Minibinder design against a helix-turn-helix domain-containing protein

The target is a helix-turn-helix domain-containing protein from an uncultured Cedecea species.

Target sequence: MNDRQIIDDRLNMLMSSYFKSKRLERGLTGKQMGKLLCVSQQQISRYERGETVIPLSFMVFFLNSYAFNLNDFFDYISNGIAARYNLEVDDDYPCLNTGLPPYARM

Starting binder: PEGLSEEEKIARILVDAKAGNKEVFQAVLIVYLEKGSYDSLIVAFVETVEAKGGTKEKAIAFLEKAGVSKEEALEILEKHKKENQ

The predicted pose of the binder on its target:
């Protein structure tokens, strides 16, 4: 049994919502987005309704093509996961940071 | 112990990795979106931490806080190592 389906569905919903929101922010029609990604406007509609999974490469290509900040996309995903699972964001993870030399900190 | 589902562990890893290091989070998220497996997420996390100058032991300690037992993490890593031999 695939017990990951809820997280996968949540990720897809977050991707779909962000994709549509950013398309609308740039004033792009589904037809114009389809031309950008070489798919039909019906396929764009399916992506935006969450009926099919948007390939990450399509998302990144679109966001970069229209000068969106990819960090904002990743923040949106993280916040959406945290909200779905009632997770507190803890900004002190010594096991990831304290074992690195200062010049290798990320 | 936690008794968390794989889904809950995945969610915790992704959120907590973001809080700890954005580059680790992004690398791990990309692998999860491409591979779609719990095992691949665990391997990607440990390998990315090591590539950024961390240790396997520290990566496993992080995974323990996210609900992945040390035994579970080591089993997944050993299985992965055998598959690449």
């Amino acid at each position: 049994m695939n017990d990951r389906q809820i997280i996968d569905d949540r990720l897809n919903m977050l991707m779909s919502s962000y994709f549509k929101s950013k398309r609308l922010e740039r004033g792009l029609t589904g037809k114009q987005m389809g031309k950008l990604l070489c798919v039909s406007q019906q396929q764009i509609s399916r992506y935006e309704r969450g009926e099919t999974v948007i390939p990450l490469s399509f998302m990144v290509f679109f966001l970069n093509s229209y000068a969106f900040n990819l960090n904002d996309f990743f923040d949106y995903i993280s916040n959406g996961i945290a909200a779905r699972y009632n997770l507190e964001v803890d900004d002190d993870y010594p096991c990831l940071n304290t074992g690195l030399p200062p010049y290798a900190r990320m | 112990p936690e008794g968390l589902s794989e889904e809950e562990k995945i969610a915790r890893i992704l959120v907590d990795a973001k809080a700890g290091n954005k580059e680790v989070f992004q690398a791990v998220l990309i692998v999860y979106l491409e591979k779609g497996s719990y095992d691949s997420l665990i391997v990607a996390f440990v390998e990315t931490v090591e590539a950024k100058g961390g240790t396997k032991e520290k990566a496993i300690a992080f995974l323990e806080k996210a609900g992945v037992s040390k035994e579970e993490a080591l089993e997944i890593l050993e299985k992965h190592k055998k598959e690449n031999q």

All structures and binding outcomes here are computer predictions, not measurements.

The first mutant is L14F, in the binder's first helix, where Leu14 has no consistent contact with the target. It comes out ahead in the prediction and becomes the working design. Phe14 only grazes target Leu11 and Ser78, while binder Asn21 gains a hydrogen bond to the backbone of target Leu96 and binder Tyr32 loses one to target Arg4. The larger ring may help by adjusting how the helix sits.

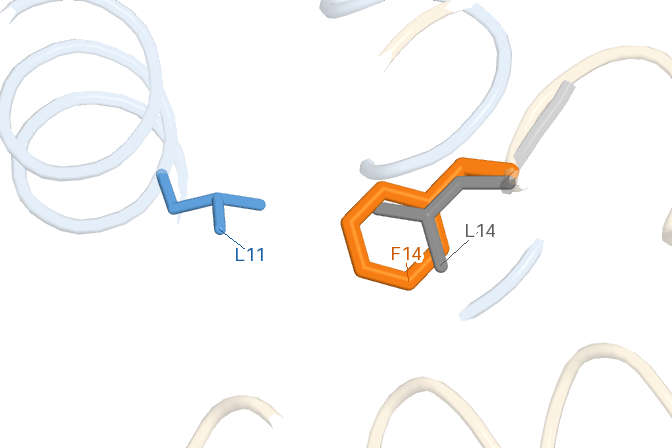
L14F beside target Leu11, with the old side chain gray, the new one orange and the target's residues blue. Throughout, dashed lines are the polar contacts of just the one model drawn; the discussion ignores those that don't recur across predictions.

E7V/I10H changes two residues in the same helix: Glu7 rests against target Ile6, Ile7 and Tyr85, and Ile10 against target Arg4 and Ile7. The pair is predicted to weaken binding greatly, and the model cannot place the binder reliably. Losing a carboxylate or putting polar histidine against a hydrophobic surface could each be responsible.

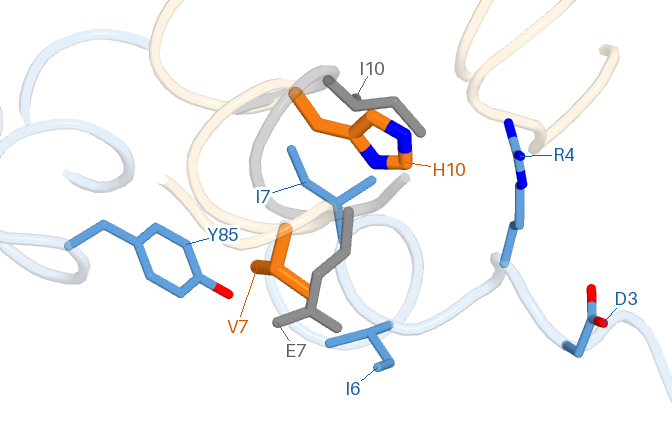
E7V/I10H with target Asp3, Arg4, Ile6, Ile7 and Tyr85.

N21R replaces the loop asparagine that lies against target Leu96 and bonds to its backbone. This mutant falls far behind in the prediction. Arg21 finds no lasting partner, and binder Phe45, Lys58 and Phe62 lose contacts with target Leu96, Cys95 and Tyr93, respectively. The short amide probably helps secure this target loop in a way that long arginine cannot.

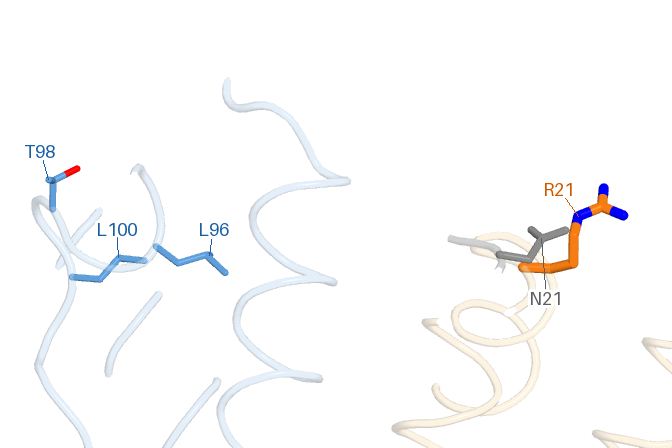
N21R with target Leu96, Thr98 and Leu100.

In the second helix, Q26K alters a glutamine that hydrogen-bonds to target Asn71 and touches Phe74. The replacement is predicted to be harmful. Lys26 keeps both interactions, so the local contacts do not explain the result, though binder Asn21 loses its bond to target Leu96.

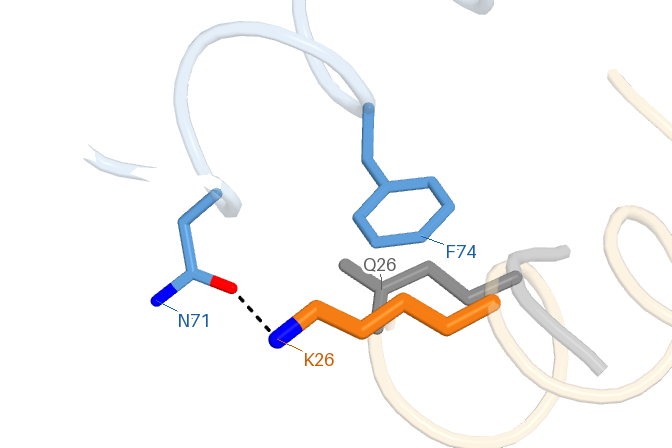
Q26K with target Asn71 and Phe74.

E6Q removes the charge from Glu6, which sits early in the first helix and just brushes target Asp3. Predicted binding weakens sharply. Gln6 makes the same faint contact, and binder Phe14 even gains target Ile7 and Ile81. The contacts offer no explanation, but negative charge often stabilizes the start of a helix and may matter here.

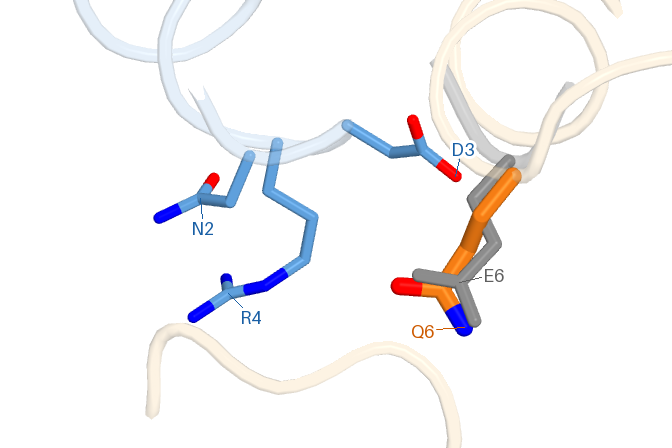
E6Q with target Asn2, Asp3 and Arg4.

A11I/G53L enlarges Ala11, which faces target Tyr85 from the first helix, and Gly53, a loop residue at the edge of target Thr98. The mutant comes out behind in the prediction. Ile11 reaches target Ile7, Tyr85 and Leu87, while Leu53 makes no stable contact. The binder moves, and its Glu7, Arg12 and Val15 lose target Tyr85, Leu87 and Ile81, respectively. Crowding at position 11 is plausible, although losing the flexible glycine may contribute.

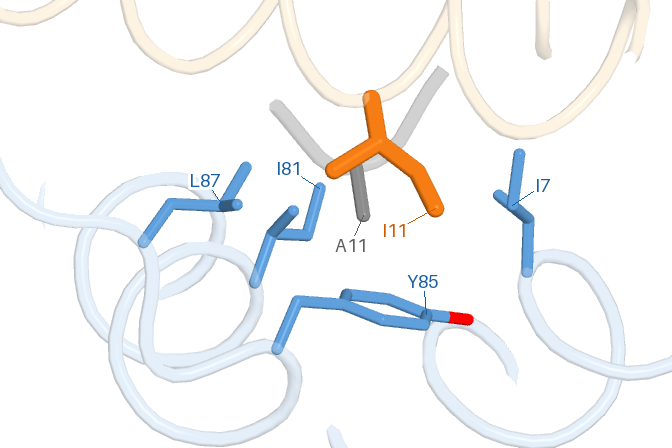
A11I with target Ile7, Ile81, Tyr85 and Leu87.

E7D shortens the binder glutamate lying against target Ile6, Ile7 and Tyr85. It is predicted to strengthen binding and joins the working design. Asp7 keeps those contacts, adds target Gln5 and hydrogen-bonds to the backbone of target Ile6. Binder Glu8, Phe14 and Ala19 also gain contacts, though backbone-mediated hydrogen bonds at binder Asn21 and Gly36 disappear. The shorter acid seems to fit more closely against the start of the target's first helix.

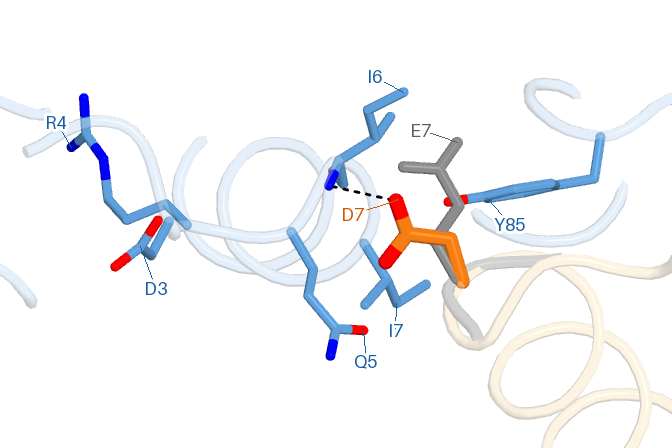
E7D with target Asp3, Arg4, Gln5, Ile6, Ile7 and Tyr85.

E6P acts on binder Glu6, which now hydrogen-bonds to target Gln5. The prediction puts this mutant far behind. Pro6 merely skims target Asp3, and binder Asp7 loses touch with Gln5. Proline cannot make the side-chain bond and, like glutamine, lacks the charge, suggesting that the acid itself matters.

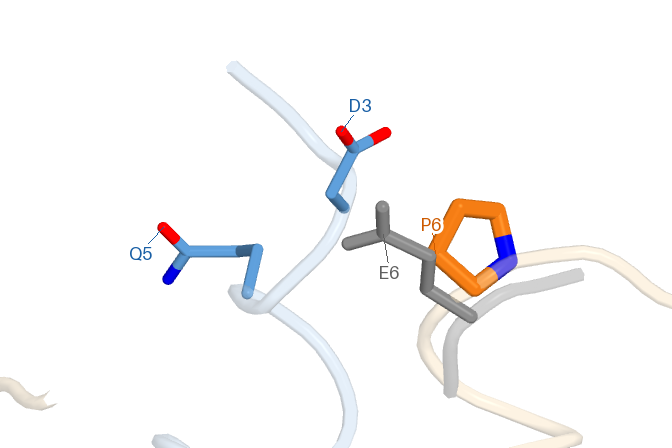
E6P with target Asp3 and Gln5.

F45W/G54S changes Phe45, which meets target Leu96 from the third helix, and the loop residue Gly54, in marginal contact with target Asn97. Together they are predicted to weaken binding. Neither new residue holds a target contact, the binder repositions, and its Asp7 loses the bond to target Ile6. Tryptophan may be too bulky, or serine may restrict the loop.

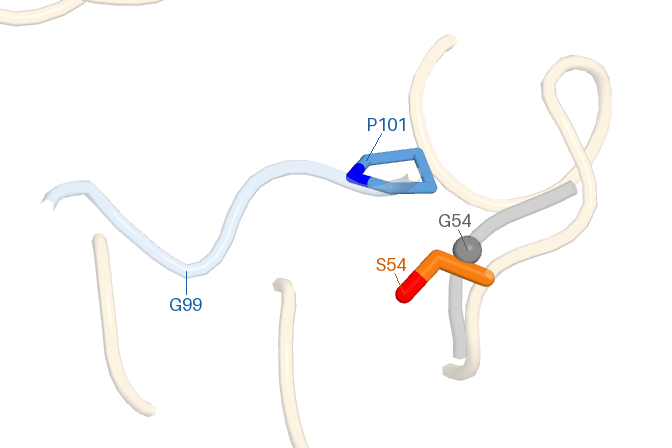
G54S near target Gly99 and Pro101, with the old binder laid onto the new pose.

K65I replaces a fourth-helix lysine with no regular target partner. The replacement is predicted to be harmless but no help, so it is not kept. Ile65 lightly touches target Pro101, and as the binder shifts, its Asp16 loses target Tyr93 and its Phe45 loses Leu96. This position appears peripheral.

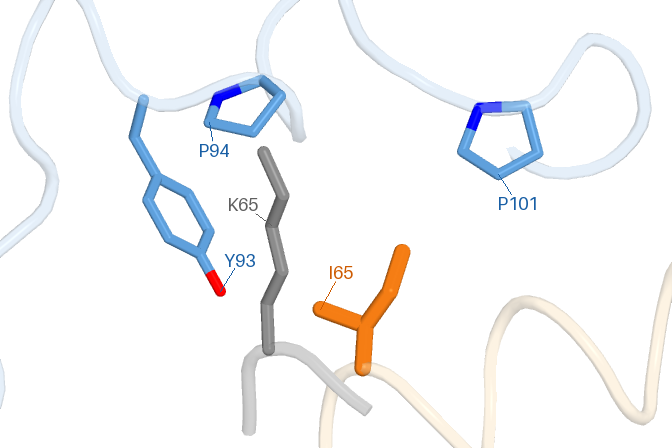
K65I with target Tyr93, Pro94 and Pro101.

F25Y adds a hydroxyl to the second-helix ring that sits against target Phe74 and Ser78. Predicted binding strengthens, and the working design takes on Tyr25. It keeps both contacts and hydrogen-bonds to the backbone of those residues. The binder resettles, bringing its Ile30 onto Phe74 while its Ala19, Phe45 and Lys52 lose contacts with the target's long loop. The hydroxyl probably adds a polar anchor without sacrificing the ring's fit.

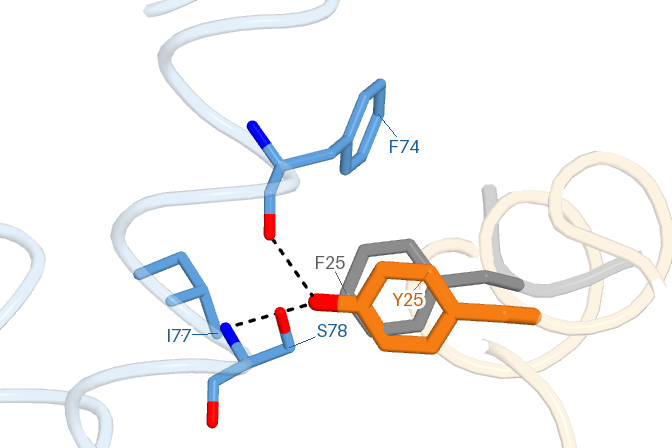
F25Y with target Phe74, Ile77 and Ser78.

G20K puts a long side chain at the end of the first helix, where Gly20 only just reaches target Pro102 and Tyr103. It is predicted to be very harmful. Lys20 lies against target Tyr93 and Leu96, and binder Asp16 and Asn21 gain bonds to the target backbone, but the binder is displaced and its Tyr32 loses contact with target Asp8. Glycine may be needed for the turn out of the helix, a cost that extra contacts would not offset.

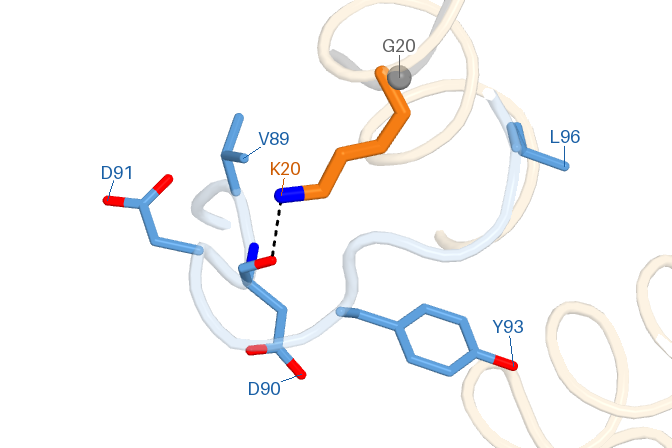
G20K with target Val89, Asp90, Asp91, Tyr93 and Leu96, the old binder being laid onto the new pose.

D7Y exchanges binder Asp7, currently against target Ile7 and Tyr85, for an aromatic residue. The mutant lands far behind in the prediction, with no dependable binding arrangement. Taken with the valine and aspartate results, this suggests that the site suits a short acid.

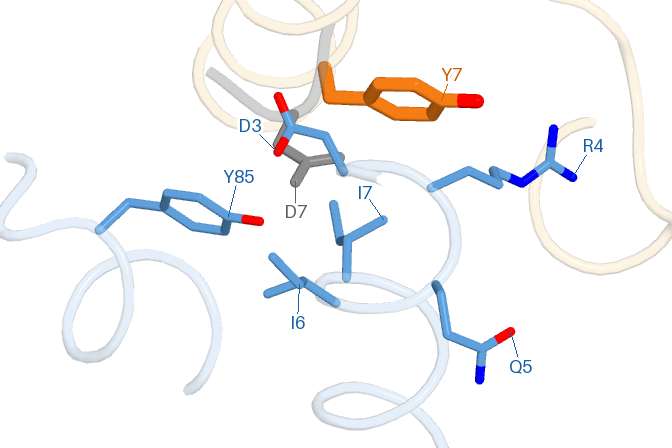
D7Y with target Asp3, Arg4, Gln5, Ile6, Ile7 and Tyr85.

A11W again alters the binder alanine facing target Tyr85. The model predicts much weaker binding and cannot settle on a placement. As with isoleucine, the likely problem is a lack of room where the first helix closely approaches the target.

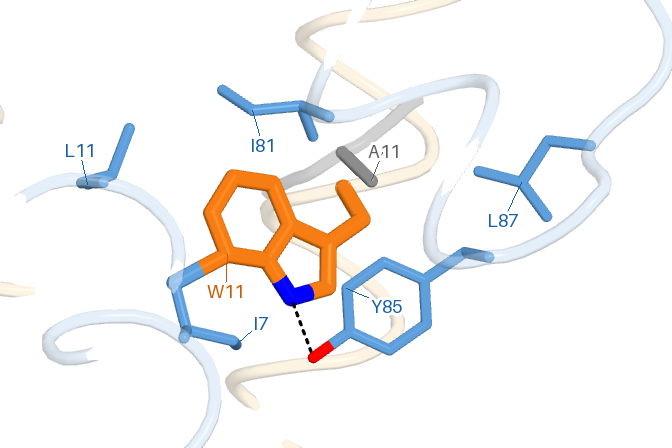
A11W with target Ile7, Leu11, Ile81, Tyr85 and Leu87.

K58S/K65I removes two fourth-helix lysines: Lys58 grazes target Arg105, and Lys65 has no persistent contact. Predicted binding is essentially unchanged, and the working design stays as it is. Ser58 has no steady partner, while Ile65 now rests on target Tyr93. Neither lysine seems essential.

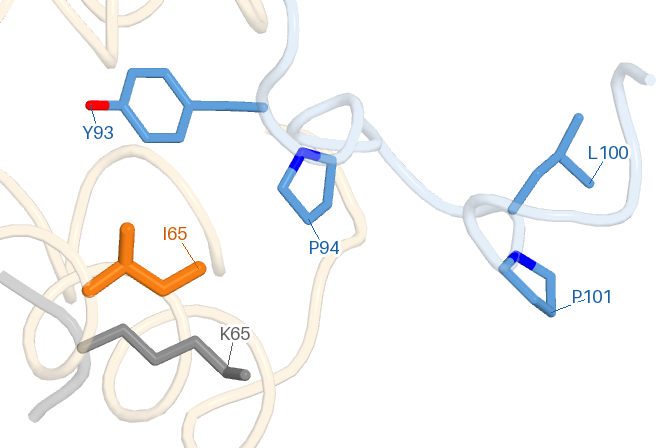
K65I with target Tyr93, Pro94, Leu100 and Pro101.

D16F/K18H returns to the first helix, where Asp16 now lacks a stable contact and Lys18 touches target Ser78 and forms a salt bridge with Asp75. The pair is predicted to be helpful, and both replacements are kept. Phe16 lies against target Tyr93, and His18 hydrogen-bonds to Asp75 and Ser78. With the binder repositioned, its Ala19 regains Tyr93 and its Asn21 bonds to the Leu96 backbone again. Aromatic contact and a compact hydrogen-bonding ring could both contribute, and their effects cannot be separated.

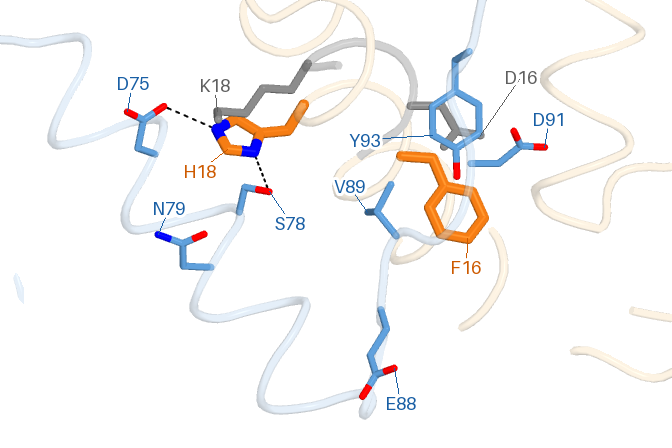
D16F/K18H with target Asp75, Ser78, Asn79, Glu88, Val89, Asp91 and Tyr93.

F45Y adds a hydroxyl to binder Phe45, which is back against target Leu96. The mutant comes out level in the prediction and is not adopted. Tyr45 has only a slight contact with Leu96, and binder Phe16 gains target Val89 while binder Ala19 and Asn21 lose their hold on Tyr93 and Leu96. These changes may roughly cancel.

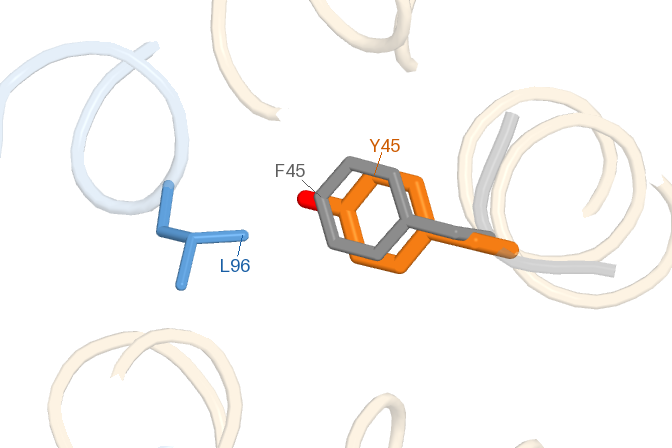
F45Y with target Leu96.

The best design overall carries E7D/L14F/D16F/K18H/F25Y. It is far ahead of the starting binder in the prediction, and its interface is modelled with confidence.

Final binder: PEGLSEDEKIARIFVFAHAGNKEVYQAVLIVYLEKGSYDSLIVAFVETVEAKGGTKEKAIAFLEKAGVSKEEALEILEKHKKENQ

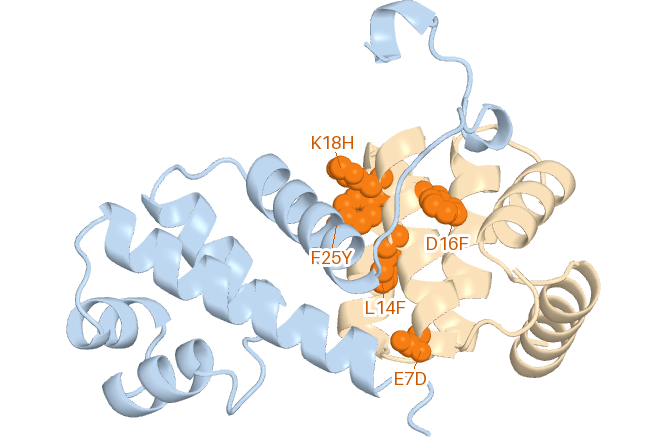
The final complex, with the target pale blue, the binder pale orange and the side chains that differ from the start as orange spheres.

The predictions favor a binder whose first two helices cover the target's hydrophobic surface, with polar anchors around it. Near target Asp3, Arg4, Ile7 and Tyr85, they favor acids at binder positions 6 and 7, with the shorter aspartate at 7, and a small alanine at 11. Binder Ile10, Phe14 and Val15 cover target Ile7, Ile81 and Leu87. Binder Leu29, Ile30 and Leu33 extend that cover to target Phe74, Ile77 and Leu56, though they were never varied.

Around target Asn71, Phe74, Asp75 and Ser78, the favored side chains both fit against the surface and form hydrogen bonds: tyrosine at binder position 25, glutamine at 26 and histidine at 18, the last supported only together with Phe16. The target loop bearing Tyr93 and Leu96 is met by aromatic rings at binder positions 16, 45 and 62 and by the short amide of Asn21, with glycine preferred at 20.

The predictions argue against removing either acid at binder positions 6 and 7, adding bulk at 11, or placing long basic residues at 20, 21 or 26. Tryptophan at 45 and replacements of the loop glycines 53 and 54 are suspect, but were tried only in pairs. Positions 58 and 65 appear tolerant, with little gain predicted from the changes tried.